Designing an antibody Fv against a bacterial response regulatory domain

A helical surface that mixes exposed aromatic rings with lysines and acidic side chains poses a double problem: a binder has to cover the nonpolar groups without stripping water from charges it cannot pair. Our target, a bacterial response regulatory domain-containing protein, offers such a surface. All structures here are models of target and binder together, and every binding outcome is predicted from them rather than measured.

Target sequence: MNTQRKTKKTKILIVDDDFDYLLQQKLILEAEGHEVITAENESQAKEIINTQDFDLAIVDLMMEDMDSGFILSYEIKKKHPLTPVIIVTAVKSQTGFSFESITQEEKKWIKADLILAKPVRAEQILKEIQKLQAA

Starting Fv: VH: EVQLVQSGAEVKKPGSSVKVSCKASGGNFGDYFISWVRQAPGQGLEWMGVIAPIFGDTNYAQKFQGRVTITADESTSTAYMELSSLRSEDTAVYYCARSPPSGFSLAFDYWGQGTLVTVSS VL: NFMLTQPHSVSESPGKTVTISCTRSSGSIRSKYLQWYQQRPGSAPTTVIYEGSKRPSGVPDRFSGSIDSSSNSASLTISGLKTEDEADYYCQSYERIIFRAVFGGGTKLTVL

Here is the predicted structure of the unmutated complex.
């Protein structure tokens, strides 16, 4: 049942090991008329990447490994070269990972279009979807 | 069946360049990475660099930065390694090696037969 | 950058067990990113252990690999030594995102 339609439907992959976060984002985005696919880990995400198409991917950086989001962004671009990829990460010292230690040569292996700090609010996600639909 | 076949032995003069080829068969060439590894006579294995053929991205060991160029041609399923400004200490067997088609691995599962490059005056 | 250090040589009699060590100089050694290769004279290397302890098809179960986090080292253990095991053995490790690999200096195994 469509109660409100504002824009074109977008199919969104969200990958994060925080189930409550996934459910919250799914509900908000579906209320705006989008289709959301969720994955809780790298293995589930890779299966979706290999079997389905989607218009946007939002991938948590640190899941099973501290570089899981970088690996997934590469796999998404390999299979879906035109699909935008957003990596989300905790920016505080508790992450243990430093982008300053990665050289410019090594950064080219990171296939993310945008990197955002957690927590990512629904308004930010909706804004990025709006940018995709204006293109 | 996966197979990596390299070009034949070469004899080069100091100061010149050499380009070694590595033709892959079996599997999808764009799905896996190709590394180059050398071994001087009586010495150990030394990793030189890697290419991801699908995007053309490379990384080189610091020792070879500026002298090595690794390229790939998806249409022929062939990787190349070019080493410039050759010296006698570059005399070695040069191997190509393949990583499995997953997960940013440099765990080599198949090796080429090796190409002897001799640098002598 | 890190280094992998191996003994230059080891020897042991047929039927016995040998262990070859591989110590990482900086950063933690992790099984997921650690391999062992065997190289017989005149031949290309072949994989005997990958991901710290896994054997490719065709590699006998007398070859085993392990990690010791306290010493920051890996070990290749070959039991029931055969004369055909006489070869050079290299450990190798890498890191995913920086996408660089390092070989150990190699260990010559002699079976007397």

Binder residues carry HC or LC for the heavy or light chain, and residues without a prefix belong to the target. Numbering is sequential along each chain, not by an antibody scheme. In the starting design, our first baseline, HC F33, HC F55 and HC F104 gather around target Y74, both chains touch W109, and LC R96 pairs with D65 and D67. Every variant combines substitutions, so no outcome can be assigned to one alone.

We begin with HC D57L/F104M. HC D57 lies against W109 and forms a salt bridge with K111, while HC F104 covers I71, Y74 and W109. With this pair, the binder is predicted to bind less avidly. The leucine touches K108 and W109 but cannot pair with K111, the methionine finds no stable contact, and LC R96 loses its salt bridges. Giving up both charge pairing and aromatic packing probably explains the decline.

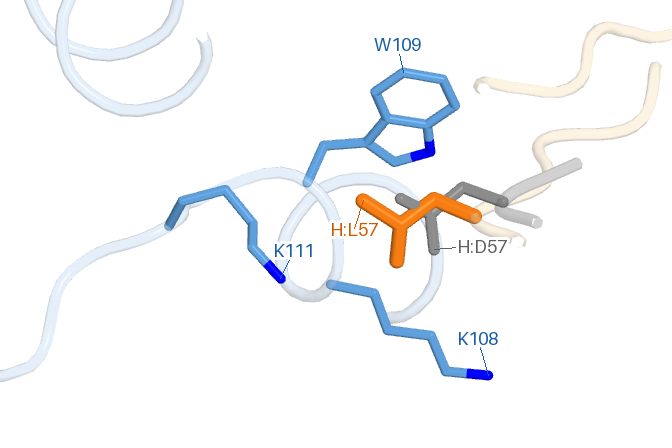
HC D57L is shown near target K108, W109 and K111, with the old side chain gray, the new one orange and target residues blue. In every panel, a dashed line is a polar contact in that particular model; the discussion ignores those that don't recur across predictions.

Next comes HC G103S with LC I97T/I98K. HC G103 grazes I71 and E75, LC I97 rests on F70, and LC I98 on E106. Under these substitutions, predicted affinity moves sharply downward. The model gives no reliable placement of the binder, so there are no new contacts to explain the result.

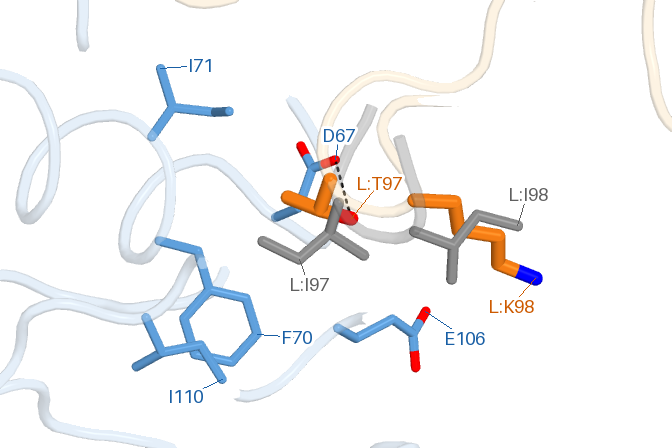
LC I97T/I98K is shown with target D67, F70, I71, E106 and I110.

In HC D31K/F55L, the original aspartate brushes K78, and the phenylalanine lies against Y74, K77, K78 and K111. For the modelled complex, this is a strongly affinity-reducing change. The binding geometry is uncertain, but a positive charge and a smaller side chain may both suit this lysine-rich patch poorly.

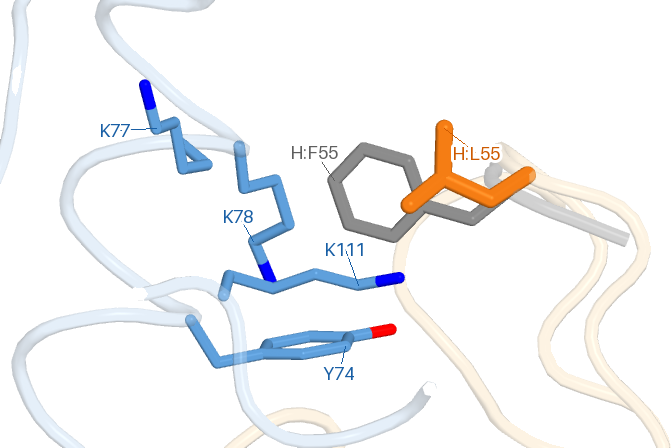
HC F55L, overlaid on the baseline pose, is shown with target Y74, K77, K78 and K111.

Now consider HC F33R with LC Y33F. HC F33 contacts Y74 and W109, whereas LC Y33 only just reaches D65. With these changes, the binder is expected to bind far less avidly. No dependable pose emerges. One possible cost is bringing a charged group into the place where a neutral ring meets the target's aromatics.

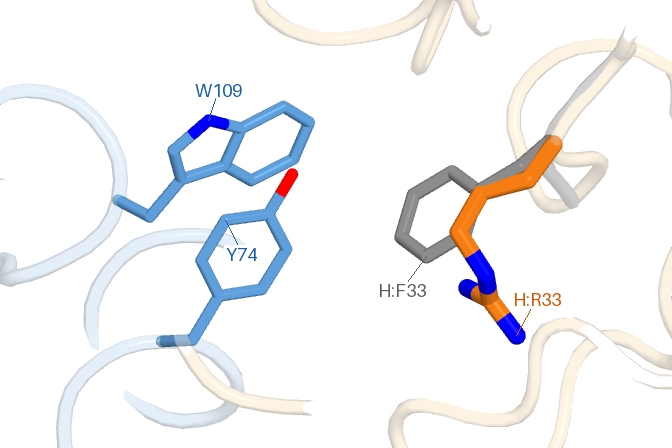
HC F33R is shown beside target Y74 and W109.

LC I97L/I98T/F99L alters neighbours in the third light-chain loop that touch F70, E106 and W109, respectively. Under this set, computed affinity hardly moves, and the baseline stays. The leucines keep the contacts with F70 and W109, while the threonine only skims E106. Leucine seems an adequate nonpolar substitute at both ends of this stretch.

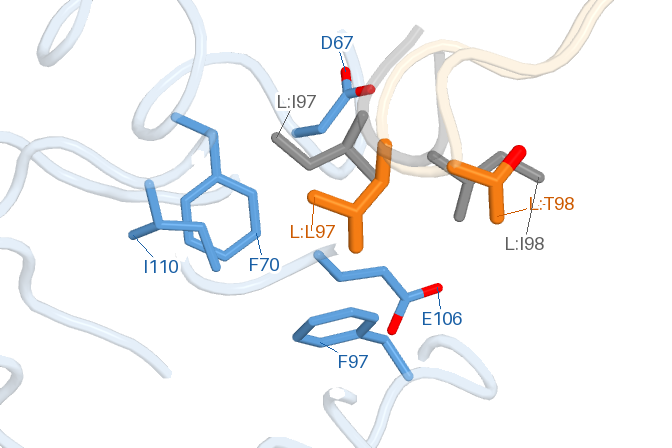
LC I97L/I98T is shown with target D67, F70, F97, E106 and I110.

HC A52Y/F55Y/F104M replaces the alanine against W109, the ring between Y74 and the lysines, and the ring spanning I71, Y74 and W109. The variant is predicted to be an affinity-reducing change. Its pose is unresolved, so crowding by a tyrosine in the space of an alanine is only a plausible guess.

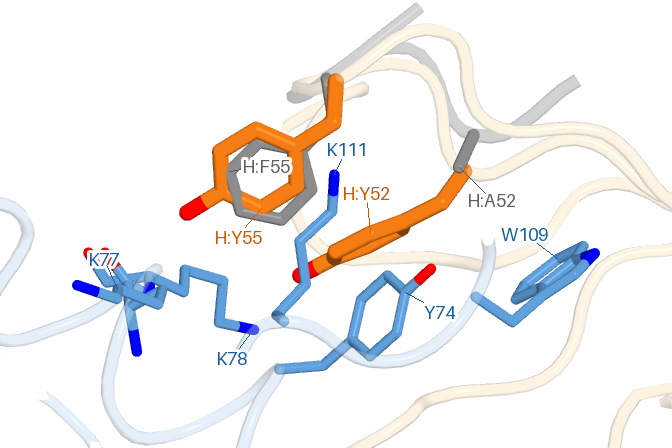
HC A52Y/F55Y is shown with target Y74, K77, K78, W109 and K111.

In HC I54V/N59G, the original isoleucine lightly touches Y74 and K78, and the asparagine both leans on W109 and hydrogen-bonds to it. With this pair, the model suggests, the binder may well bind much as before, so we keep the starting design. The valine contacts K78, the glycine scarcely reaches W109, and the backbone of HC T58 gains a hydrogen bond to W109. That bond may compensate for the one lost.

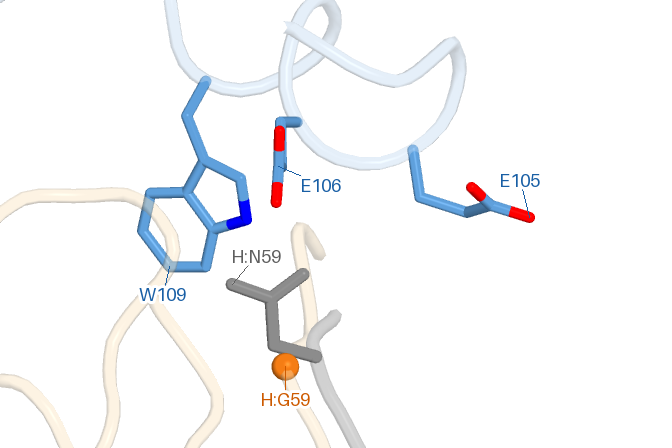
HC N59G is shown near target E105, E106 and W109.

Take HC A52S with LC I98F. The alanine sits against W109 and the isoleucine against E106. Under these substitutions, predicted affinity moves upward, and both enter the baseline. The serine keeps the W109 contact and hydrogen-bonds to Y74, while the phenylalanine reaches I102 as well as E106. The added hydrogen bond, the broader nonpolar coverage or both could be responsible.

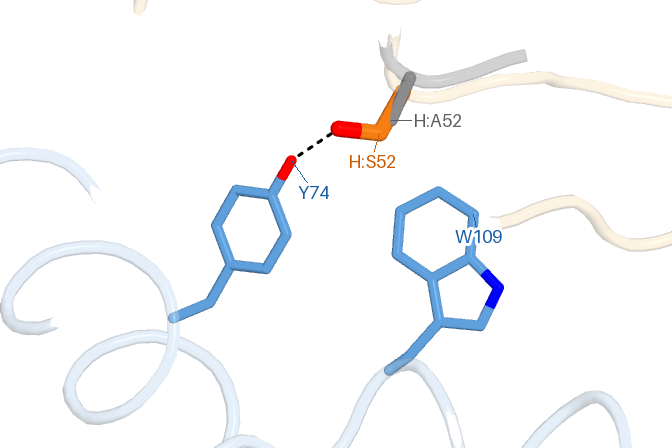
HC A52S is shown with target Y74 and W109.

HC P101L with LC S31G changes residues that make no lasting contact with the target. For the computed complex, this is an affinity-enhancing change, and both substitutions are carried forward. The leucine settles against Y74 and K78, although HC F33 loses contact with Y74, and the glycine remains unengaged. The new packing is a likely contributor, since leucine suits both a tyrosine ring and the hydrocarbon stem of a lysine.

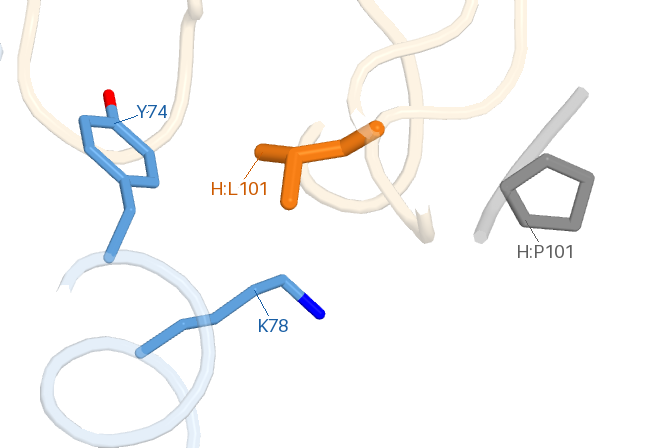
HC P101L is shown with target Y74 and K78, the previous binder overlaid on the new pose.

We turn to HC I54H with LC R96N. In the current baseline, HC I54 touches K78, while LC R96 forms salt bridges with E42, D65 and D67 and lies along I71. With these changes, the binder is predicted to bind less avidly. The histidine still meets K78, but the asparagine merely brushes M66 and D67. The binder shifts, and HC F104 leaves Y74 and W109. The arginine's charge pairing may therefore help position the wider interface.

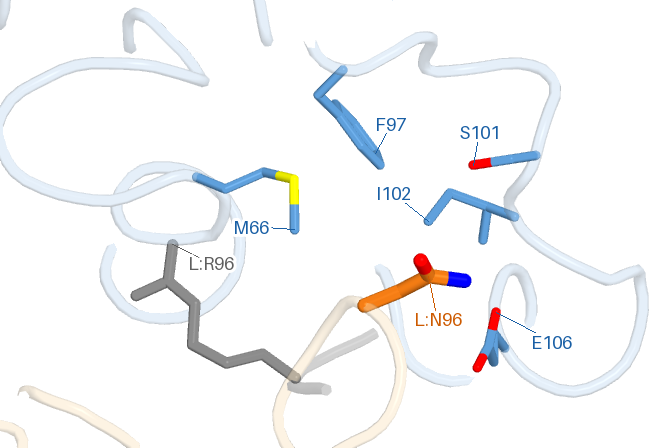
LC R96N is shown with target M66, F97, S101, I102 and E106, the previous binder overlaid on the new pose.

In HC D57I with LC F99Y, the outgoing aspartate hydrogen-bonds to Y74, touches K108 and W109, and pairs with K111. LC F99 rests on W109. Under this pair, modelled affinity moves downward. Both new residues keep the packing, but the polar links to Y74 and K111 disappear, and HC F104 slips off Y74 and W109. As with leucine earlier, a nonpolar side chain at HC 57 seems unable to replace the carboxylate.

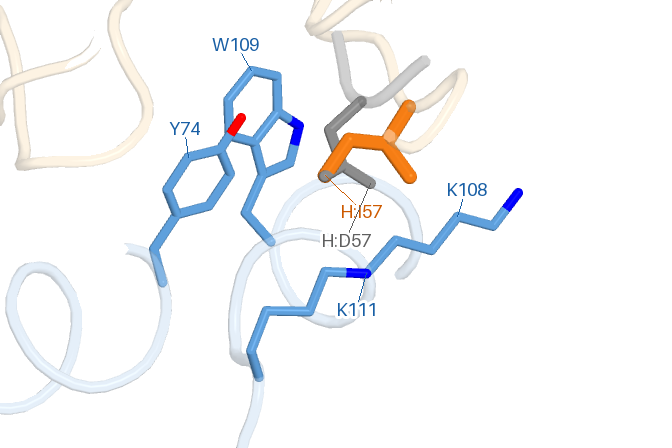
HC D57I is shown with target Y74, K108, W109 and K111.

HC S52L/F104D replaces the serine that meets Y74 and W109 and the ring that covers those residues and I71. The variant is predicted to be a strongly affinity-reducing change. The leucine touches Y74 but not W109, and the aspartate exchanges the ring's packing for a salt bridge with K46. That ion pair apparently cannot repay the lost nonpolar contact.

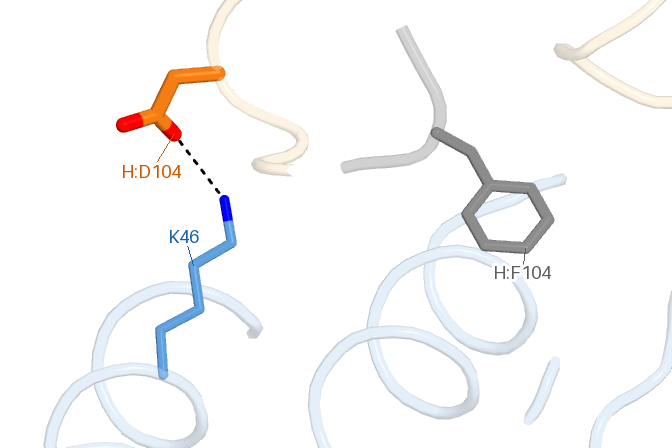
HC F104D is shown with target K46, the previous binder overlaid on the new pose.

Now take HC S52A/S102E with LC F99L. HC S52 hydrogen-bonds to Y74 and touches W109, HC S102 grazes K46 and E75, and LC F99 contacts W109. With this set, the binder is expected to bind more avidly, and the variant becomes the baseline. The alanine fits against Y74 and W109, the leucine retains W109, and the glutamate forms a salt bridge with K46. LC R100 also pairs with E106. The gain plausibly comes from adding ion pairs while HC F104 stays in place, and the serine's hydrogen bond appears dispensable.

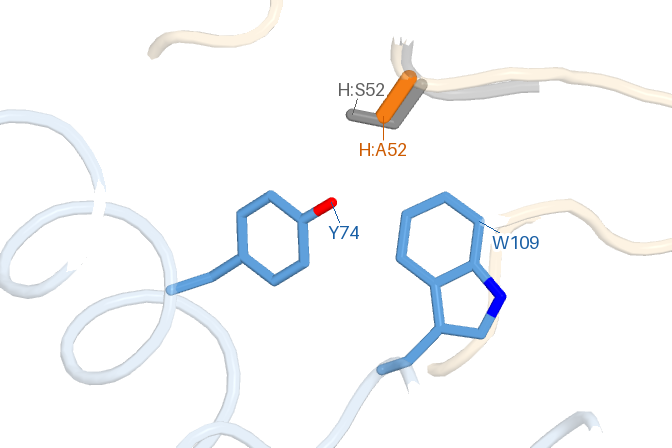
HC S52A is shown beside target Y74 and W109.

HC F55W with LC R96G changes the ring against Y74, K77, K78 and K111 and the arginine paired with E42, D65 and D67. Under these substitutions, predicted affinity moves steeply downward. The tryptophan keeps the same neighbours, but the glycine only grazes M66, the binder shifts, and HC L101 loses K78. Removing the arginine's salt bridges is the likelier cause, though the larger ring may contribute.

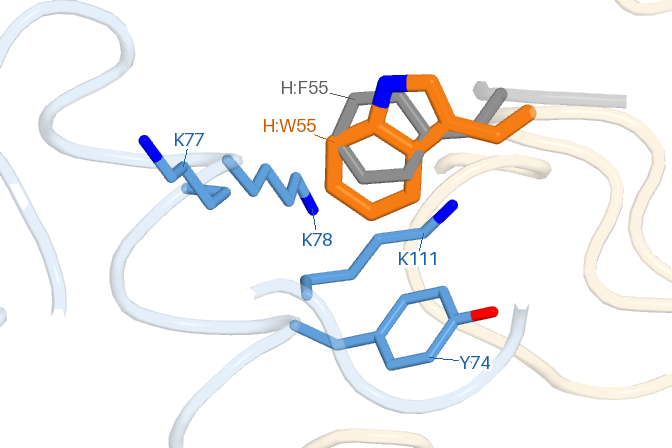
HC F55W is shown with target Y74, K77, K78 and K111.

The best design overall carries HC P101L/S102E and LC S31G/I98F/F99L, with HC 52 back at alanine. It is predicted to bind far better than the start, although confidence in its modelled interface is only moderate.

Final Fv: VH: EVQLVQSGAEVKKPGSSVKVSCKASGGNFGDYFISWVRQAPGQGLEWMGVIAPIFGDTNYAQKFQGRVTITADESTSTAYMELSSLRSEDTAVYYCARSPLEGFSLAFDYWGQGTLVTVSS VL: NFMLTQPHSVSESPGKTVTISCTRSSGSIRGKYLQWYQQRPGSAPTTVIYEGSKRPSGVPDRFSGSIDSSSNSASLTISGLKTEDEADYYCQSYERIFLRAVFGGGTKLTVL

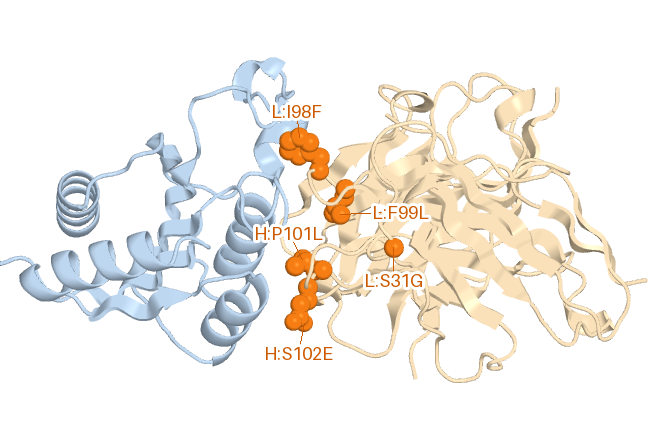
The whole final complex is shown with the target pale blue, the binder pale orange and side chains that differ from the start as orange spheres.

The predictions favor a nonpolar cover over target Y74 and W109: phenylalanines at HC 33, HC 55 and HC 104, leucine at HC 101, and a small residue at HC 52. Nonpolar side chains at LC 97 to 99 extend this cover toward F70, F97 and I102, with phenylalanine at LC 98 and leucine sufficient at LC 99. Around it they favor matched charges, with LC R96 facing E42, D65 and D67, HC D57 facing K111, and HC E102 facing K46. They argue against removing the charge at LC 96 or HC 57, putting a bulky residue at HC 52, or exchanging the central rings for charged or aliphatic side chains.